Changes to a minibinder for a STAS/SEC14 domain-containing protein

The target was a STAS/SEC14 domain-containing protein from an unclassified Dokdonia.

Target sequence: MSIRELKSLEEIETIYHLDIGSVTMFKNYLVTEFKEGVLLDTKNYQYLASLIKDHFEHLDTFGYISNRLNAYAVVPTALMNTEPFNIPKAKVAIVSYNETSKRSSIFESKFYPFKPEIFDNLPNAVAWVTSDELITNC

Starting binder sequence: NHFFKSAEEVIRLLKMLEDDRDDIIDAAKKGKISKAYGKQALEQNREGVEVLTKELKMFLAEEQ

Structure prediction before any mutation:
Amino acid sequence: MSIRELKSLEEIETIYHLDIGSVTMFKNYLVTEFKEGVLLDTKNYQYLASLIKDHFEHLDTFGYISNRLNAYAVVPTALMNTEPFNIPKAKVAIVSYNETSKRSSIFESKFYPFKPEIFDNLPNAVAWVTSDELITNC
Amino acid sequence: NHFFKSAEEVIRLLKMLEDDRDDIIDAAKKGKISKAYGKQALEQNREGVEVLTKELKMFLAEEQ
């Protein structure tokens, strides 16, 4: 399910329609919904990081939900070092709707300096990133 | 200073990537994944092998 099917327009602050897909911004979290067959690389992420700074640089932490309605891949080196992006700490959730996507998400997380939580439905991911639970830093 | 904990971890991940590559090819042949995604998943796999191979060479060089 798309985030726009789950949330009313009044709750959404901004929607960005990028070449690679959409980024929906809320007060303290975002949801990415990228296109089938996209390859996410450092260039794509640098632009996304600038959007994150614009919306969330005043926060200690924010929620990042990768809602994988479509299958896409991430270049392993894209997020191995996040220091150059200078963004706040993220509570990262990945929503996977099939075993292939889940396996890909588990593999790519081995290349991250943080530990995403993997979900099989969007409502549970939103509940988790908006909860008051402490975010474990790597 | 290594991103990965040990040469053994790197070797394990390289083995996992080999198995994943075979699964991606099979899934694409059977139409279980799109050709567009399959192409990008193979590129992701190849890049992962490249990164892990460089890390393994660094571990081995330190043993000398």
């Amino acid at each position: 399910m798309s985030i726009r099917e789950l949330k009313s327009l009044e709750e959404i602050e901004t929607i960005y329609h990028l070449d690679i897909g959409s980024v929906t911004m809320f007060k303290n979290y975002l949801v990415t919904e990228f296109k089938e067959g996209v390859l996410l690389d450092t260039k794509n992420y640098q632009y996304l990081a600038s959007l994150i700074k614009d919306h969330f640089e005043h926060l200690d932490t924010f929620g990042y939900i990768s809602n994988r309605l479509n299958a896409y891949a991430v270049v392993p080196t894209a997020l191995m070092n996040t220091e150059p992006f200078n963004i706040p700490k993220a509570k990262v959730a990945i929503v996977s709707y099939n075993e292939t996507s889940k396996r890909s998400s588990i593999f790519e997380s081995k290349f991250y300096p943080f530990k995403p939580e993997i979900f099989d439905n969007l409502p549970n991911a939103v509940a988790w990133v908006t909860s008051d639970e402490l975010i474990t830093n790597c | 200073n290594h991103f990965f904990k040990s040469a053994e971890e790197v070797i394990r991940l390289l083995k996992m990537l080999e198995d994943d590559r075979d699964d991606i090819i099979d899934a694409a042949k059977k139409g279980k994944i799109s050709k567009a995604y399959g192409k990008q998943a193979l590129e992701q796999n190849r890049e992962g092998v490249e990164v892990l191979t460089k890390e393994l060479k660094m571990f081995l060089a330190e043993e000398q």

All structures and binding outcomes here were predicted by computer, and none was measured.

1. According to the structural model, p.Met16Arg greatly decreased binding relative to the starting design. Met16, in the binder's first helix, had rested against target Phe107, and with arginine there the binder could not be placed reliably. A charged group was probably a poor substitute for a flexible, nonpolar side chain beside that ring. The starting design remained the current lead.

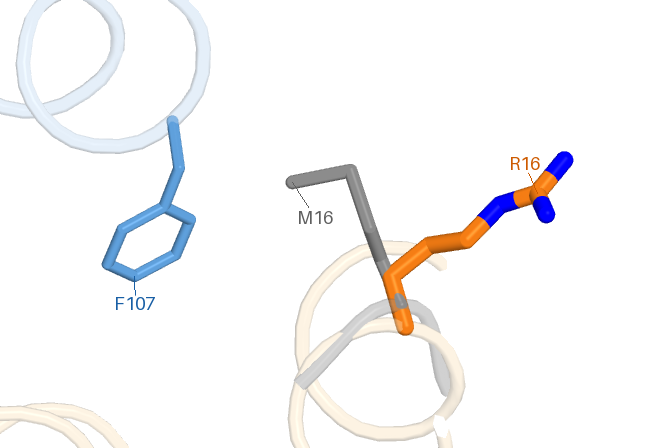
The p.Met16Arg mutant laid onto the earlier design's pose, with the old side chain in gray, the new one in orange and target Phe107 in blue. These views use one predicted model apiece and draw its polar contacts as dashes; a bond that most other predictions lack is treated as absent in the text.

2. There was reason to expect that p.Asp20Gln made binding weaker than the current lead's. Asp20, also in the binder's first helix, had formed a salt bridge with target Arg103. Glutamine's extra length may have been awkward here, but the mutant's position on the target was too uncertain to tell. The change was dropped.

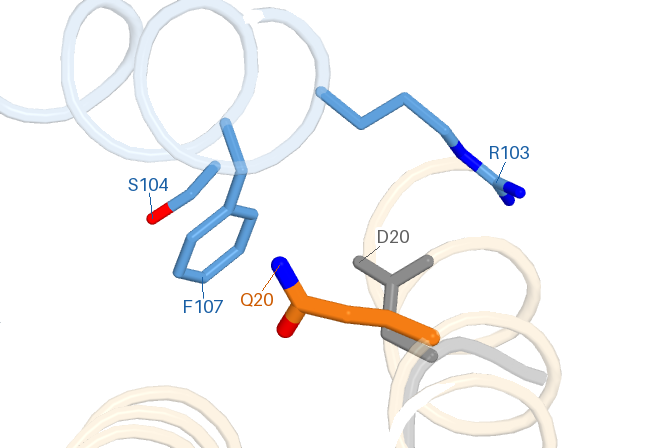
The p.Asp20Gln change beside target Arg103, Ser104 and Phe107.

3. I'd call p.Phe4Leu a predicted loser, far behind the current lead. Phe4, in the loop at the binder's N terminus, had lain against target Phe111, whereas the mutant gave no trustworthy complex. Since leucine is also hydrophobic, I inferred that the size or flat face of the ring mattered. The binder kept Phe4.

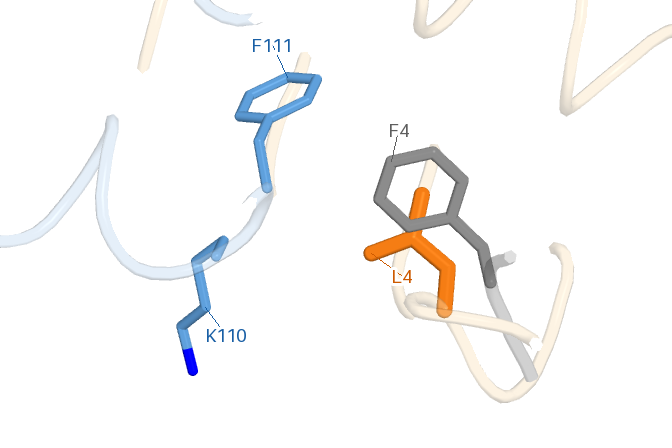
The p.Phe4Leu change with target Lys110 and Phe111.

4. The short version for p.Asp20Asn: better predicted binding, and it became the current lead. The salt bridge to target Arg103 disappeared, and the asparagine only brushed target Arg103, Ser104 and Phe107. Elsewhere, binder Tyr37 and Leu52 picked up target Ser101 and Phe107 respectively, while binder Gln44 lost its packing against target Val74. The local contacts did not explain the gain, although the contrast with glutamine suggested that a short side chain mattered more than charge.

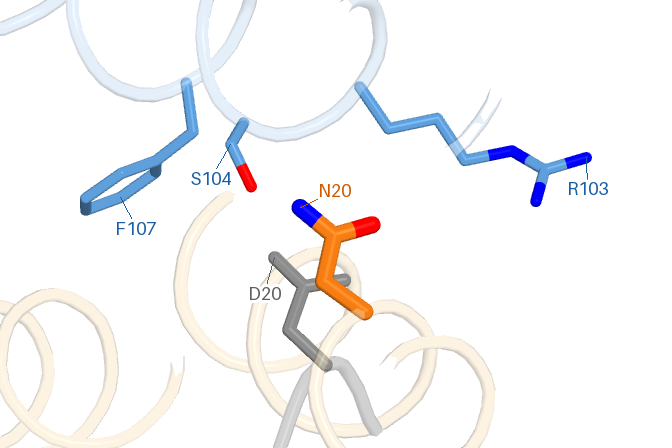
The p.Asp20Asn change beside target Arg103, Ser104 and Phe107.

5. According to the prediction, the p.Ala27Ser mutant bound about as well as the current lead. Ala27, in the binder's first helix, had hardly reached target Thr100. Serine made a hydrogen bond to it, and binder Asp23 gained packing against target Arg103. The new bond may only have repaid the cost of taking a hydroxyl out of water. Alanine was retained.

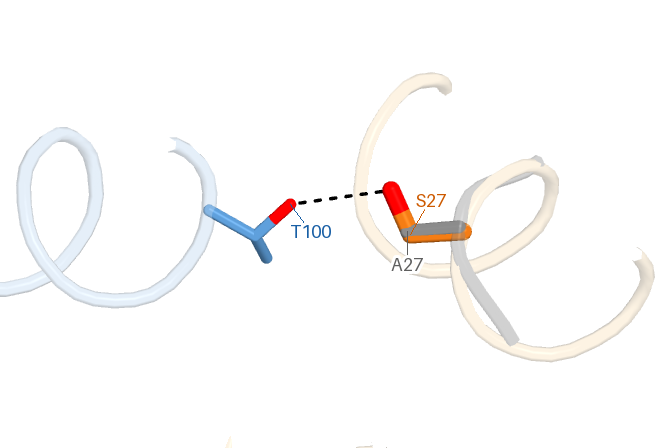
The p.Ala27Ser change next to target Thr100.

6. According to the structural model, p.Gln40Trp sharply decreased binding, so the current lead stood. Gln40, in the binder's second helix, had leaned on target Leu39, and the mutant found no convincing placement. The indole was probably too bulky to fit against this target loop.

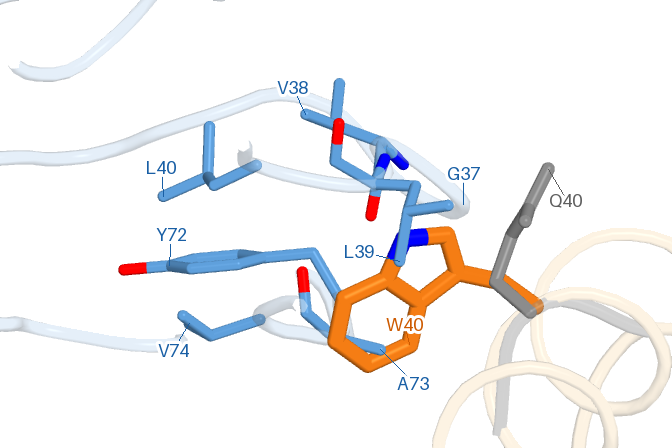
The p.Gln40Trp mutant laid onto the earlier pose, with target Gly37 to Leu40 and Tyr72 to Val74.

7. There was reason to expect that p.Gln44Arg made binding much weaker than the current lead's. From the binder's second helix, Gln44 had fitted against target Ala73 and Pro76, with hydrogen bonds to target Glu108 and the backbone of target Val74. No dependable complex emerged with arginine, which is longer and probably could not reproduce the amide's geometry. The change was discarded.

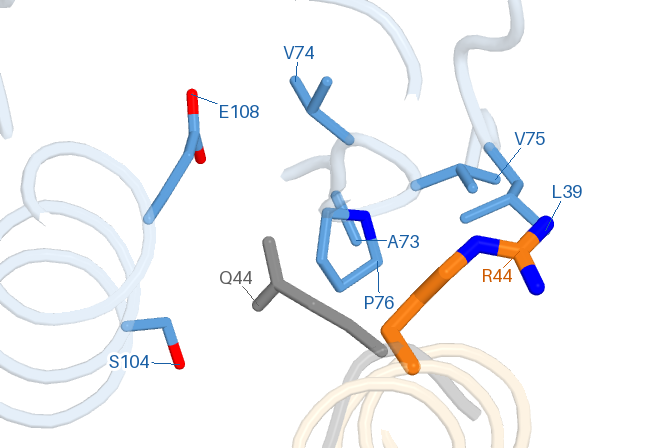
The p.Gln44Arg mutant laid onto the earlier pose, among target residues including Ala73, Val74, Pro76 and Glu108.

8. I'd call p.Ser34Tyr a heavy loser for predicted binding, and the current lead was kept. Ser34, in the loop between the binder's helices, had sat against target Glu36 and hydrogen-bonded to it. The mutant's binding mode was unresolved, but a hydroxyl at the far end of a large ring seemed unlikely to preserve that close contact.

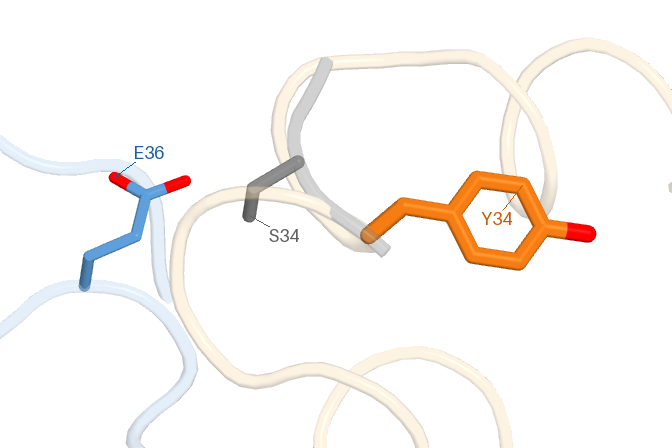
The p.Ser34Tyr mutant laid onto the earlier pose, beside target Glu36.

9. The short version for p.Glu47Leu: stronger binding was predicted, and it joined p.Asp20Asn in the current lead. Glu47, in the binder's second helix, had touched target Pro76, while leucine covered both that proline and target Val75. This nonpolar patch plausibly preferred a hydrocarbon to a carboxylate. Binder Asp23, Gln44 and Val51 also gained packing against target Arg103, Val74 and Thr77 respectively, though Gln44 lost its hydrogen bond to target Glu108.

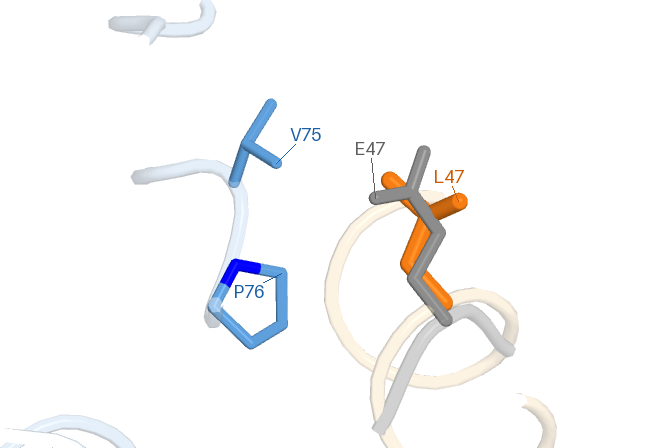
The p.Glu47Leu change with target Val75 and Pro76.

10. According to the prediction, the p.Phe3Asp mutant bound worse than the current lead. Phe3, in the binder's N-terminal loop, had nestled among target Met80, Phe111, Tyr112 and Pro113. Aspartate made no lasting contact, presumably because its charge favored water over this hydrophobic cluster, and binder Val51 lost touch with target Thr77. The change was not kept.

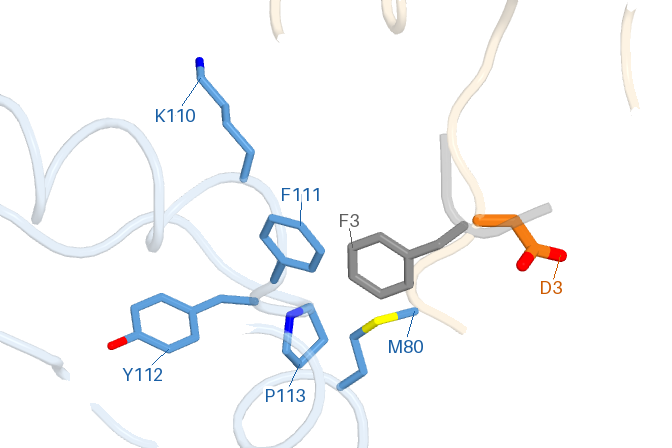
The p.Phe3Asp change with target Met80 and Lys110 to Pro113.

11. According to the structural model, p.Leu13Glu decreased binding, leaving the current lead in place. Leu13, in the binder's first helix, had lain along target Lys110, and glutamate kept that contact while adding a salt bridge. Some contacts appeared elsewhere, but binder Phe3 parted from target Pro113, binder Met16 parted from target Phe107, and binder Asp23 lost its hydrogen bond to target Thr100. The ion pair apparently did not make up for those losses.

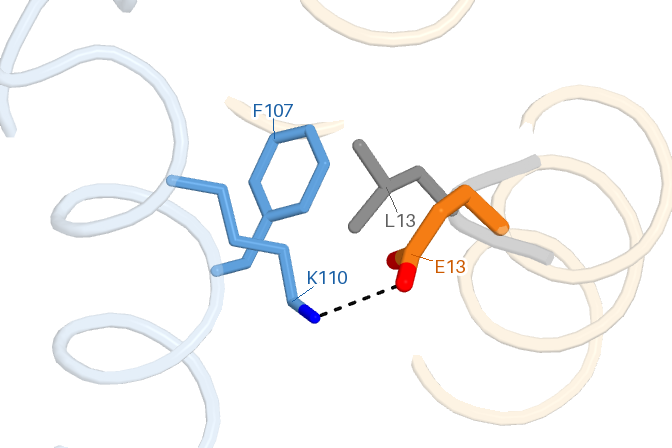
The p.Leu13Glu change beside target Phe107 and Lys110.

12. There was reason to expect that p.Phe4Ile made binding weaker, and the current lead stood. Isoleucine still met target Phe111 from the N-terminal loop, but the surrounding packing shifted. Among other differences, binder Leu52 lost that same ring, and target Met80 exchanged binder Phe3 for binder Val51. Together with the leucine mutant, this suggested that a branched aliphatic side chain could not replace the aromatic one here.

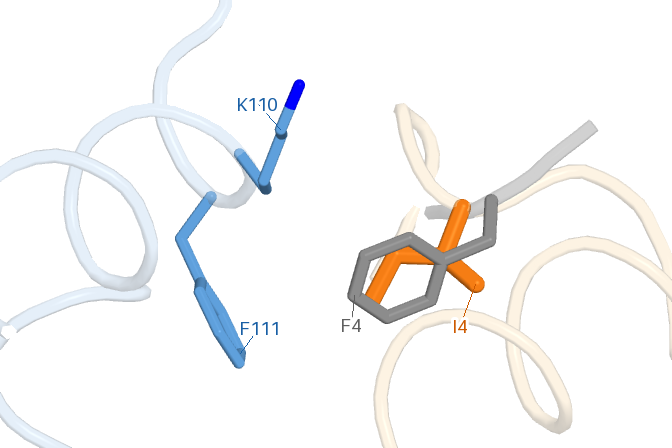
The p.Phe4Ile change with target Lys110 and Phe111.

13. I'd call p.Gln40Asn a predicted loser against the current lead. Binder Gln40 had spanned target Gly37 and Leu39. Asparagine kept the leucine contact but traded packing against the glycine for a hydrogen bond to its backbone. The shorter side chain may have filled the space less well, and glutamine stayed.

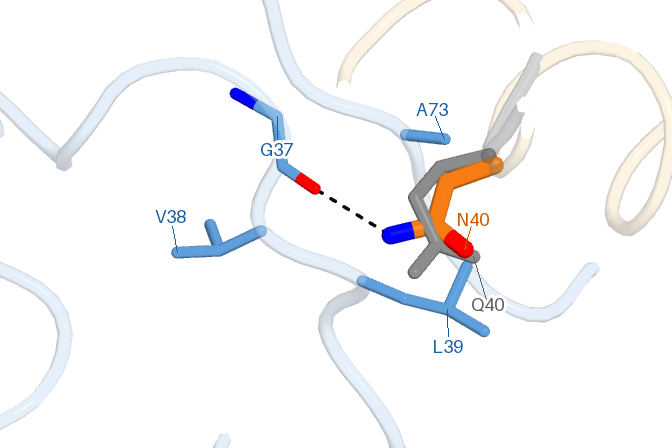
The p.Gln40Asn change with target Gly37, Val38, Leu39 and Ala73.

14. The short version for p.Tyr37Gly: far worse predicted binding than the current lead. Tyr37, in the binder's second helix, had covered target Ala71, Tyr72 and Ser101, whereas glycine merely grazed target Glu36, Gly37 and Ala71. Binder Gln40 also shifted from target Leu39 toward target Val38. Removing the ring probably left a gap, and glycine may have loosened the helix too. Tyrosine was retained.

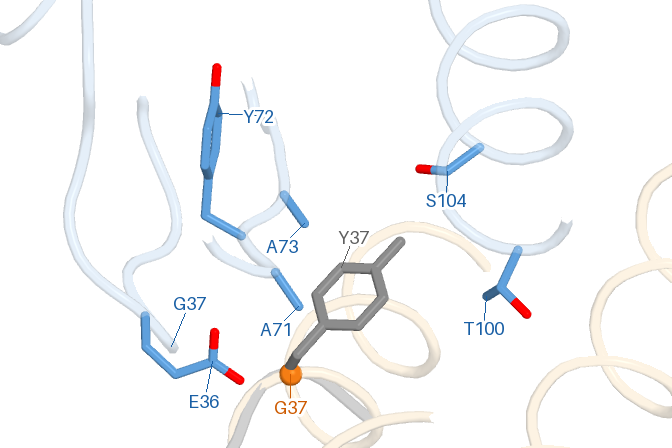
The p.Tyr37Gly change among target residues including Glu36, Gly37, Ala71 and Tyr72.

15. According to the prediction, the p.Leu17Ala mutant bound better than the current lead, and so replaced it. Both side chains reached target Phe107 from the binder's first helix. With alanine, binder Asn20 and Ala27 gained packing against target Arg103 and Thr100 respectively, while binder Asp23 and Val51 lost theirs against target Arg103 and Thr77. My reading was that the smaller residue let the helix settle more comfortably against the target.

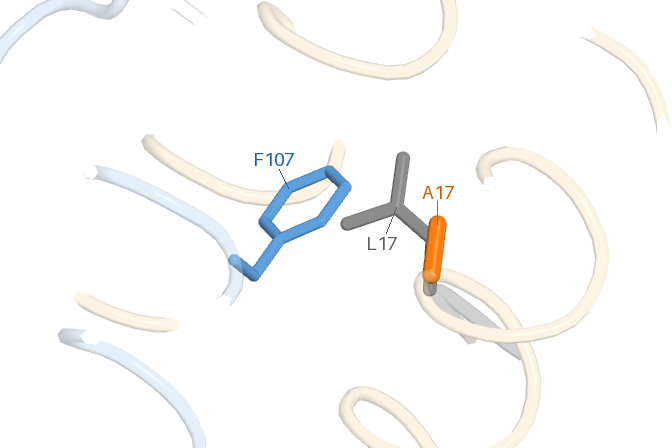
The p.Leu17Ala change next to target Phe107.

16. According to the structural model, p.Ala41Pro decreased binding relative to the current lead. Ala41, in the binder's second helix, had only skimmed target Ala73. Proline pressed against target Thr100, but binder Asp23 and Ala27 lost their contacts with that threonine. Proline lacks the backbone NH that a helix uses for hydrogen bonding, so distortion may have outweighed the new contacts made by binder Tyr37 and Gln40. The change was dropped.

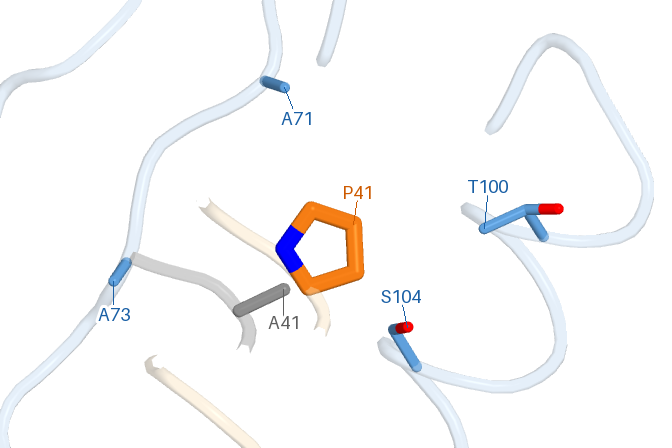
The p.Ala41Pro change with target Ala71, Ala73, Thr100 and Ser104.

17. There was reason to expect that p.Phe3Val made binding neither appreciably stronger nor weaker. In the binder's N-terminal loop, valine still reached target Met80, Phe111 and Tyr112, though not Pro113, and binder Asn20 lost its packing against target Arg103. Set beside the aspartate mutant, this suggested that nonpolar character mattered more here than a ring. The current lead kept Phe3.

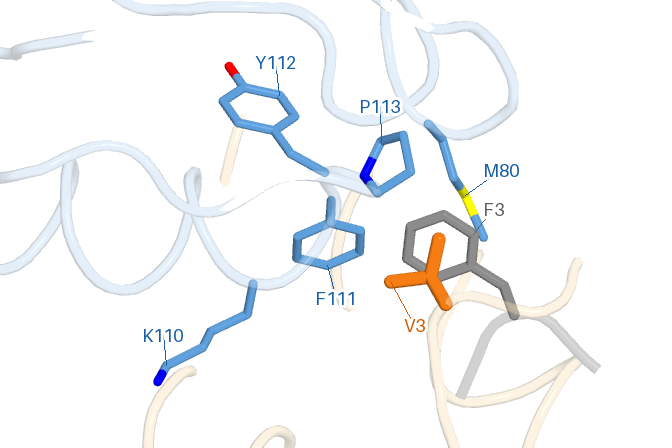
The p.Phe3Val change with target Met80 and Lys110 to Pro113.

18. I'd call p.Gln44Arg, made this time on the updated current lead, a predicted loser by a wide margin. Binder Gln44 had fitted against target Ala73, Val74 and Pro76 and hydrogen-bonded to the Val74 backbone. Arginine instead bonded to the backbone of target Tyr72 and formed a salt bridge with target Glu108, but came close to the positive charge of target Arg68. Binder Asn20 and Asp23 also lost their hydrogen bonds to target Arg103 and Thr100 respectively. Repulsion and lost fit probably outweighed the salt bridge, and glutamine stayed.

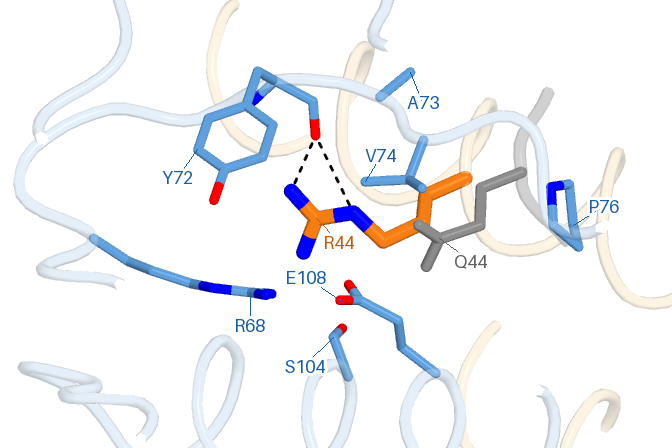
The p.Gln44Arg change among target residues including Arg68, Tyr72, Val74 and Glu108.

The best design overall was p.Leu17Ala/p.Asp20Asn/p.Glu47Leu. It was predicted to bind far better than the starting design, and its interface was modelled with confidence.

Final binder sequence: NHFFKSAEEVIRLLKMAEDNRDDIIDAAKKGKISKAYGKQALEQNRLGVEVLTKELKMFLAEEQ

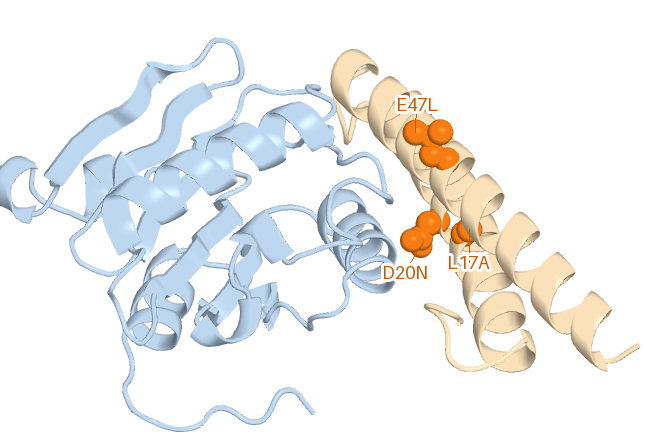
The whole final complex, with the target in pale blue, the binder in pale orange and the p.Leu17Ala/p.Asp20Asn/p.Glu47Leu side chains as orange spheres.

The predictions favored nonpolar cover for the target's hydrophobic surface. Around target Met80, Phe111 and Tyr112, binder position 3 accepted phenylalanine or valine, while position 4 preferred phenylalanine to either aliphatic replacement. Binder Val51 and Leu52 added to that cover, though neither was varied. Leucine suited binder position 47, over target Val75 and Pro76. Facing target Lys110 and Phe107, the favored binder residues were Leu13, Met16 and a small alanine at 17. Binder Tyr37 supplied a broad ring against target Ala71, Tyr72 and Ser101.

At the binder's polar positions, the predictions favored side chains of a particular reach: asparagine at 20 beside target Arg103, serine at 34 against target Glu36, and glutamines at 40 and 44 against the target loops bearing Leu39 and Val74. Binder Asp23, also never varied, linked target Thr100 and Arg103. In the binder, the predictions argued against aspartate at 3, glutamate at 13, arginine at 16 or 44, glutamine at 20, bulky rings at 34 or 40, a shorter amide at 40, glycine at 37 and proline at 41. A new salt bridge or hydrogen bond was not enough to improve predicted binding, particularly when existing packing was lost along the way.